# Designing a nanobody against the sulfur reduction protein DsrE

The starting design is a 118-residue nanobody that meets DsrE with all three CDRs and part of its framework. The structures here are models, so read every effect on binding as a prediction, not a measurement.

Target sequence: MKVVFHIDELEKWSETGKNVKNLIKASPETTIVVSVNGIAITGYLDSANAEFLNLKEVVFHACANAMRANHVSESSLPEQVIVVPAGVLDLVELQSQGYAYIKP

Starting nanobody: EVQLQASGGGLVQPGGSLRLSCAASGITSRIKAMSWYRQAPGKQREVVATIYSNGVISYQDSVEGRFTISRDMAKNTVYLQMNSLKPEDTAVYFCNAIVSASTYQDYWGQGTQVTVSS

Computed backbone of the complex, before any changes:
Amino acid sequence: MKVVFHIDELEKWSETGKNVKNLIKASPETTIVVSVNGIAITGYLDSANAEFLNLKEVVFHACANAMRANHVSESSLPEQVIVVPAGVLDLVELQSQGYAYIKP
Amino acid sequence: EVQLQASGGGLVQPGGSLRLSCAASGITSRIKAMSWYRQAPGKQREVVATIYSNGVISYQDSVEGRFTISRDMAKNTVYLQMNSLKPEDTAVYFCNAIVSASTYQDYWGQGTQVTVSS
């Protein structure tokens, strides 16, 4: 099973983190991607999210367009974060591979 | 100069196996993900499998259980072991690498033809 969690609102980082941790416990074999765009991109720089971002079971994607709009450089991101060219395209491509889409 | 060299394609019968390789050279930045794509005649290019630097692996639904992606970290090489091949797997297979950069950068290898027919 494969799932992508979409964060595009800054206040949704905490709820998404809780949902992802619960899913890891309930279904440890599930592939989990978190795709972030919009203003939520700045949440990658917030120390409150550090524990969530260190989960080794999760892949984190950052929208390059959102990074540019919010003045976030790739060098400022946690090392595990993968920059993708456009967040909307990322979501479309993941879903075409069979990812379920969840927006908390 | 980043170069990706894909190899291992060929003609096989249904039910057969092939192993593709893609070696990356000239890397000046860390590779964050490597993927195999395929494109059948008249179809759009699609992702087959991805391996991320943290070890997470993702497969397209149609190949899961039959294909295995793996990586040799020392050689910067990704492999695609393709078992139980079907005529529907016939395509040109391409490898892709996403690297760290100040802006998004990915690199593509030359395609290698895989043909599954009796």

Numbering runs sequentially along each chain, without an antibody scheme. The binder's CDR2 lies against the target's V58, V59 and Y99, while framework residues D61 and E64 form salt bridges with the target's K2. CDR1 and CDR3 face the target's stretch from E74 to P85, which offers acidic residues and then a hydrophobic strand. Each mutant is built on the running best, initially this design.

## CDR3 and the hydrophobic strand

The first mutant is I98F+S100R+Q105F. The binder's I98 rests on the target's I82, S100 grazes the target's E74, and Q105 has no stable contact. Against the running best, predicted binding is far worse. The model cannot place this mutant reliably, and the three mutations cannot be separated here.

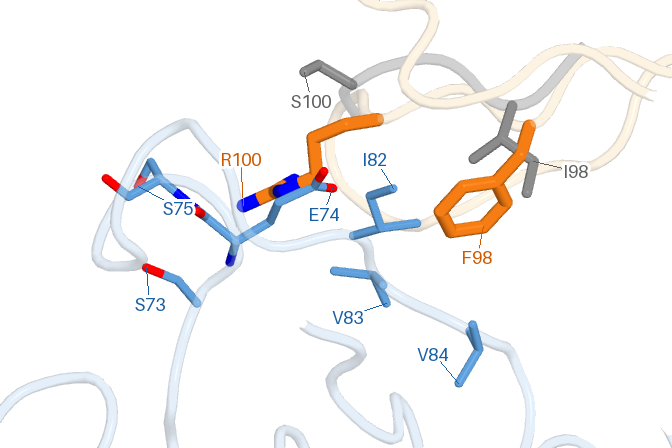
I98F+S100R overlaid on the earlier pose near target E74, S75 and I82, with old side chains in gray, new ones in orange and target residues in blue. Throughout, dashed lines are the polar contacts of just the one model drawn; the discussion ignores those that don't recur across predictions.

Next, I98F alone replaces the isoleucine lying against the target's I82. This variant is predicted to bind far worse. No dependable pose emerges, probably because a rigid ring does not fit the space the branched side chain fills.

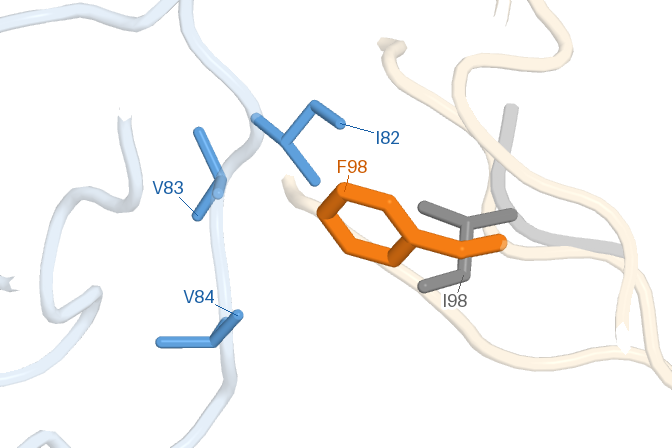
I98F overlaid on the earlier pose, beside target I82, V83 and V84.

Q105F alone changes a glutamine with no lasting target contact. What follows is a large predicted loss of binding. The pose becomes uncertain, which the contacts do not explain.

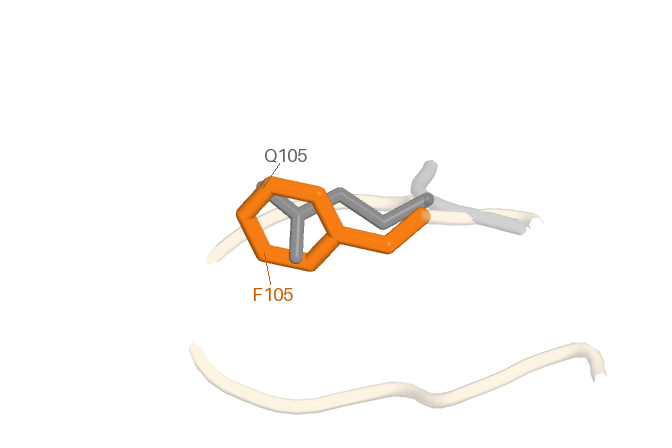
Q105F overlaid on the earlier pose, with no target residue close enough to draw.

## CDR2 and CDR3 together

In N54Y+Y59S+S100L, the binder's N54 starts out hydrogen-bonded to the backbone of target V58, the Y59 backbone bonds to target K2, and S100 brushes E74. With these mutations, the binder is expected to hold DsrE much less strongly. It has no reliable placement. Losing the small N54 amide is one possible cause, though it is not isolated.

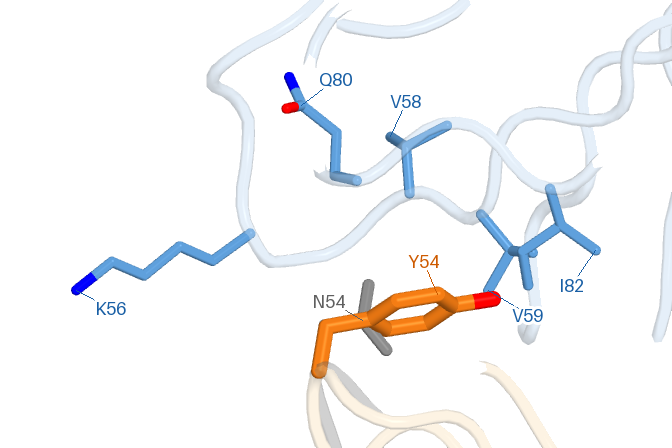
N54Y overlaid on the earlier pose, near target K56, V58 and V59.

I57F+S58G+Y104F changes I57, which skims the target's T31, S58, which hydrogen-bonds to the target's Y99, and Y104, which covers the target's V83, V84 and P85. The model suggests that recognition suffers badly. The binding mode is unresolved. Glycine removes the serine hydroxyl and may loosen the backbone, but either phenylalanine could also be responsible.

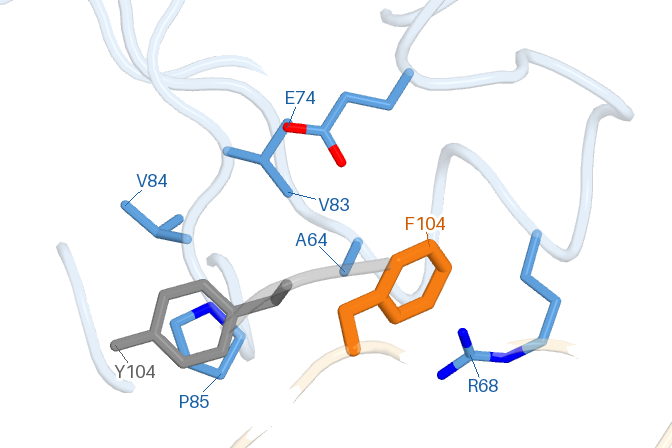
Y104F with target A64, V83, V84 and P85.

S100R alone lengthens the serine at the edge of the target's E74. Predicted binding is about equal to the running best, so the mutation is not kept. The arginine only brushes target E74, S75 and E79, suggesting that a positive charge near acids earns little without a settled interaction.

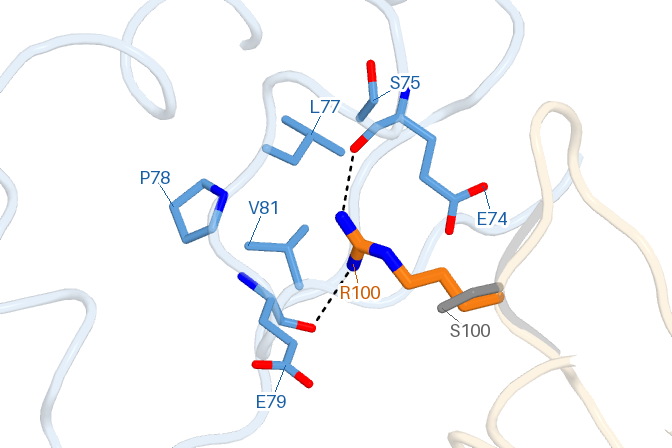
S100R near target E74, S75 and E79.

I57L swaps the isoleucine that lightly touches the target's T31 for its isomer. For this variant, the interface is predicted to bind better, and it becomes the running best. The L57 backbone now hydrogen-bonds to T31. Since this is a main-chain bond, the effect is probably indirect: moving the branch away from the backbone may let CDR2 settle closer.

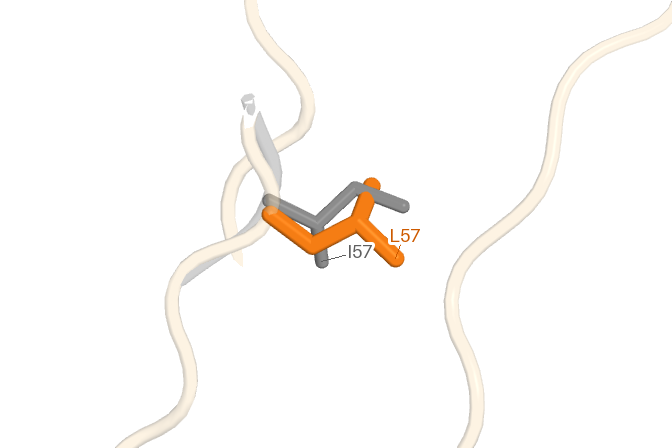
I57L, with no target residue close enough to draw.

Q105F is now made alongside L57, with the glutamine still lacking a steady partner. The computed result is a severe impairment of binding. Again the model finds no trustworthy pose, so the CDR2 change apparently does nothing to accommodate this ring.

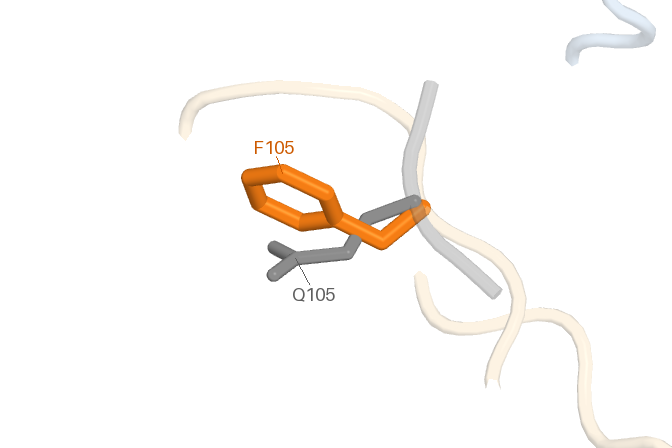
Q105F overlaid on the earlier pose of the L57 design, with no target residue close enough to draw.

Y52F+N54P+S100F alters Y52, which sits on the target's V59 and I82, N54, now bonded to the backbone of target K56 and V58, and S100, which grazes E74. This binder is predicted to attach much more weakly. Its position is uncertain. Proline cannot donate hydrogen bonds and restricts the loop, making it a suspect, but only one of three.

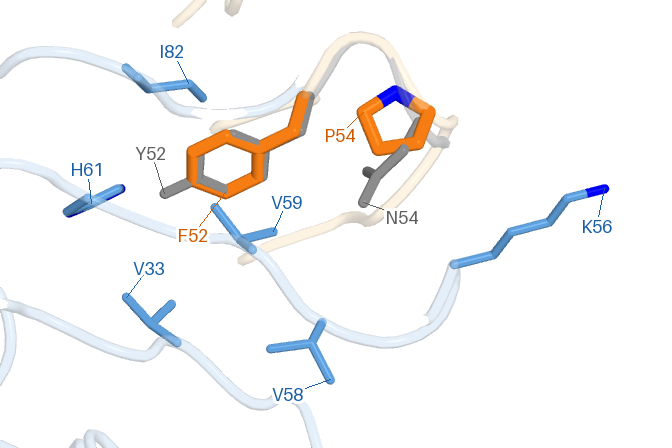
Y52F+N54P overlaid on the earlier pose, near target K56, V58, V59 and I82.

## The acidic patch and its surroundings

S100R+A101G+Y104R changes S100 beside the target's E74, A101, whose backbone bonds to E74, and Y104 on the target's V83, V84 and P85. The model suggests that this enhances recognition, and all three mutations join the running best.

R100 now forms a salt bridge with E74, lies against E74 and E79, and hydrogen-bonds to the backbone of target E74, P78, E79 and V81. G101 keeps the backbone bond, R104 has no stable contact, and the binder's R30 loses a salt bridge with E79. Because S100R alone was neutral, glycine's flexibility or the tyrosine's removal may be what lets the arginine settle, but no mutation can take sole credit.

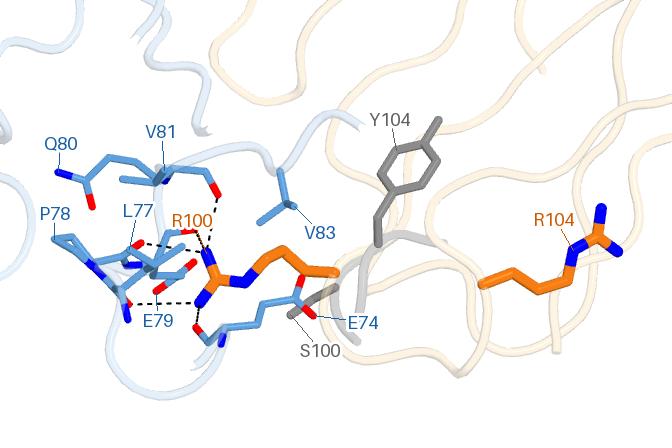
S100R+Y104R with target E74, P78, E79, V81 and V83.

V99N replaces a valine in marginal contact with the target's E74. Compared with the running best, modelled binding is far worse. N99 only skims target V83, while the binder's I98 loses its contact with I82 and its Q60 loses one with target Q97. The valine may therefore help shape CDR3 and orient the whole binder.

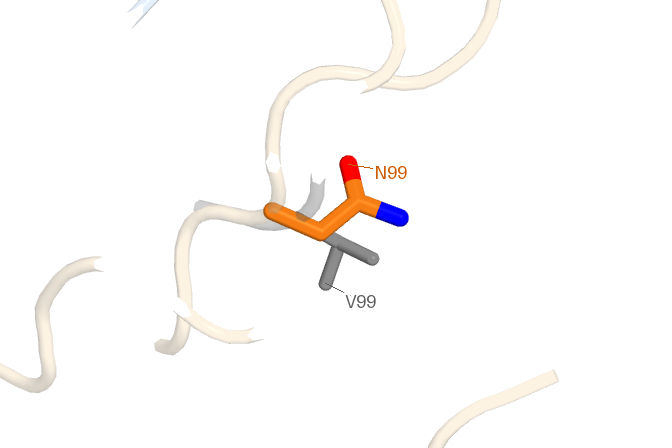
V99N, with no target residue close enough to draw.

Y52E+Y59L+R100N changes Y52 on the target's V59 and I82, Y59 with its backbone bond to K2, and R100 with its network around E74. This variant is expected to bind far worse. No pose can be trusted. Glutamate puts a charge on a hydrophobic surface and asparagine lacks arginine's reach and charge, so several causes are plausible.

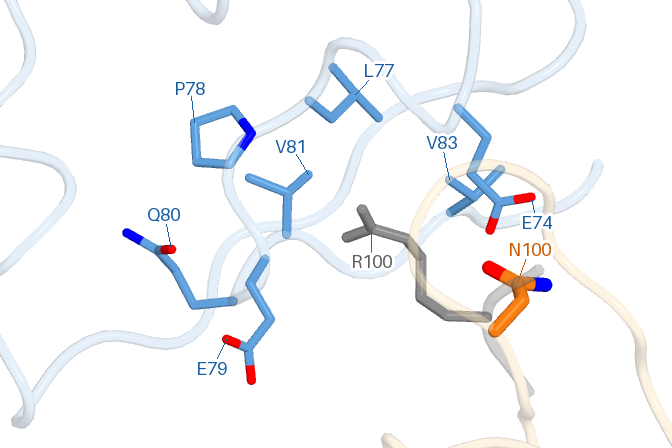
R100N overlaid on the earlier pose, near target E74, P78, E79 and V81.

Q105F is made again, this time where the glutamine rests on the target's V83. What follows is a predicted enhancement of binding, and F105 enters the running best. The ring lies against target A64, V83 and P85, a nonpolar patch that suits it. Both earlier single Q105F mutants still had Y104 on V83 and P85, so the likely difference is that the remodelled CDR3 has freed this surface.

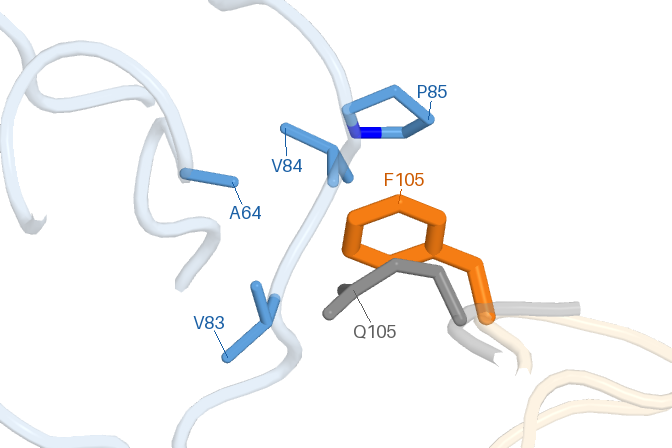
Q105F against target A64, V83, V84 and P85.

## Across the CDR2 and CDR3 contacts

N54T+V56T+F105I changes N54, bonded to the backbone of target K56 and V58, V56, which touches target V59, and F105 on A64, V83 and P85. So edited, the binder is predicted to bind much less strongly. The model cannot settle on a pose. Altered hydrogen bonding, a hydroxyl against V59 and the missing ring could each contribute.

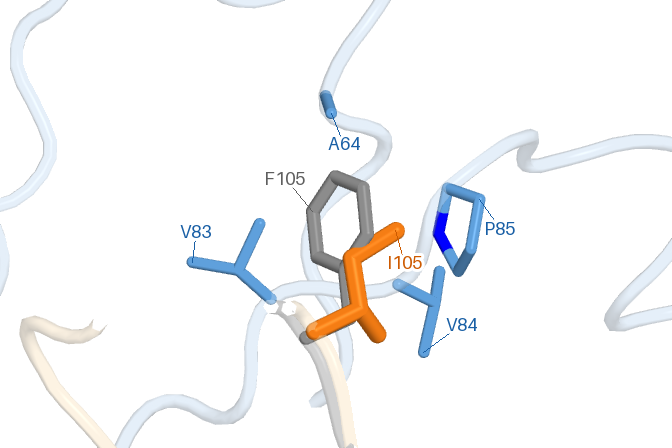
F105I overlaid on the earlier pose, near target A64, V83 and P85.

D106E lengthens an aspartate that has no consistent target contact. The model suggests that this greatly hinders recognition. E106 just reaches the target's P85, and R100 loses its bonds to the backbone of target L77, P78 and E79. The binder gains an R30 salt bridge with E79 and hydrogen bonds from K32 to the V81 backbone and from Y37 to target E93. These apparently do not make up for the displaced arginine.

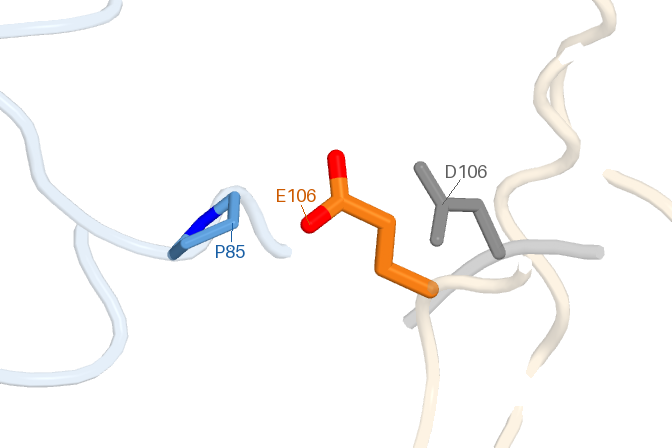
D106E beside target P85.

I98F is made on the running best, where the isoleucine still leans on the target's I82. Predicted binding comes out far worse. The pose is again unreliable, consistent with a tight space in both versions of CDR3.

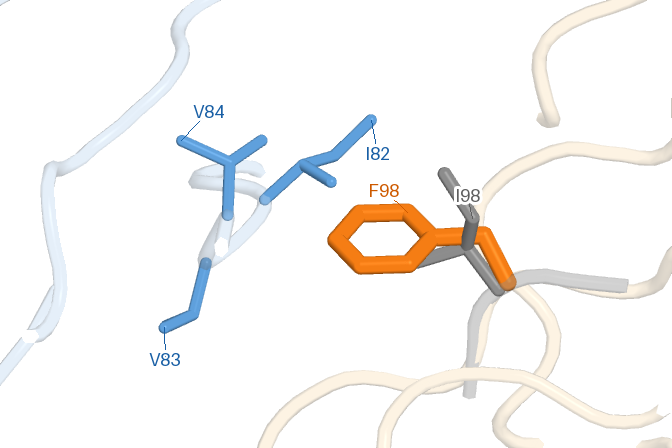
I98F overlaid on the earlier pose of the F105 design, beside target I82, V83 and V84.

R100E replaces the arginine that pairs with the target's E74 and bonds to the backbone of E74, L77, P78, E79 and V81. This variant is computed to bind far worse. It has no credible placement. Serine was tolerated here in earlier designs, so repulsion from E74 and E79 probably adds to the loss of arginine's bonds.

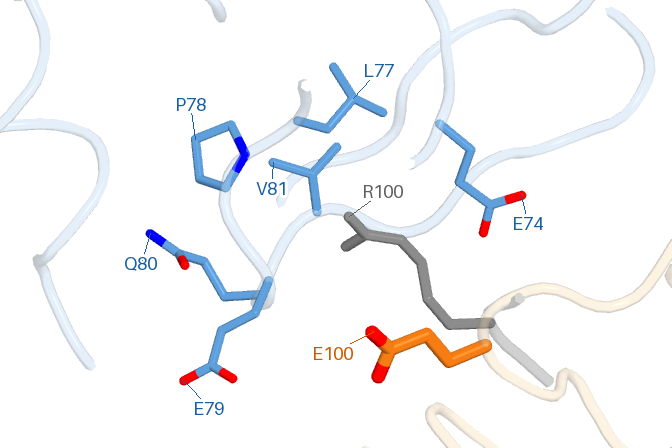
R100E overlaid on the earlier pose, near target E74, L77, P78, E79 and V81.

## The whole interface

The best design carries I57L+S100R+A101G+Y104R+Q105F. It is predicted to bind far better than the start, and its modelled interface is confident.

Final nanobody: EVQLQASGGGLVQPGGSLRLSCAASGITSRIKAMSWYRQAPGKQREVVATIYSNGVLSYQDSVEGRFTISRDMAKNTVYLQMNSLKPEDTAVYFCNAIVRGSTRFDYWGQGTQVTVSS

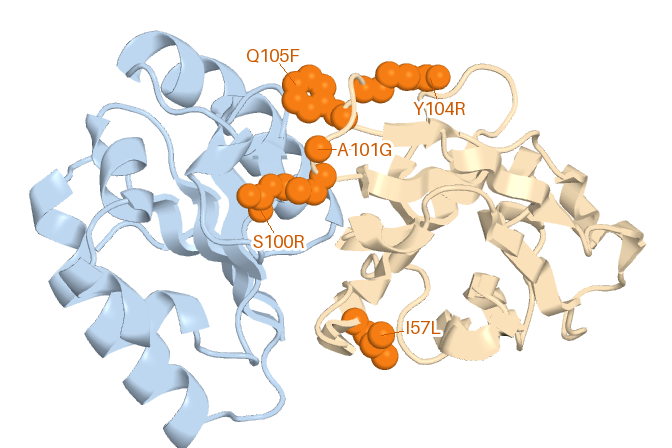
The final complex, with the target in pale blue, the binder in pale orange and the side chains that differ from the start as orange spheres.

In CDR3, the predictions favor arginine at binder position 100, reaching the target's E74 and nearby backbone carbonyls, in the company of G101 and R104. They favor isoleucine at 98 against the target's I82, and phenylalanine at 105 on A64, V83 and P85, though only in the remodelled loop without Y104.

In CDR2, they favor leucine at 57. The best design also keeps Y52 and V56 on the target's hydrophobic V59, N54 and S58 as hydrogen-bonding partners, and the acidic D61 and E64 at the target's K2, although none of these was mutated alone.

The predictions argue against phenylalanine at 98, a negative charge at 100, and phenylalanine at 105 beside Y104. They also favor keeping V99 and D106, which hardly touch the target but appear to position the residues that do.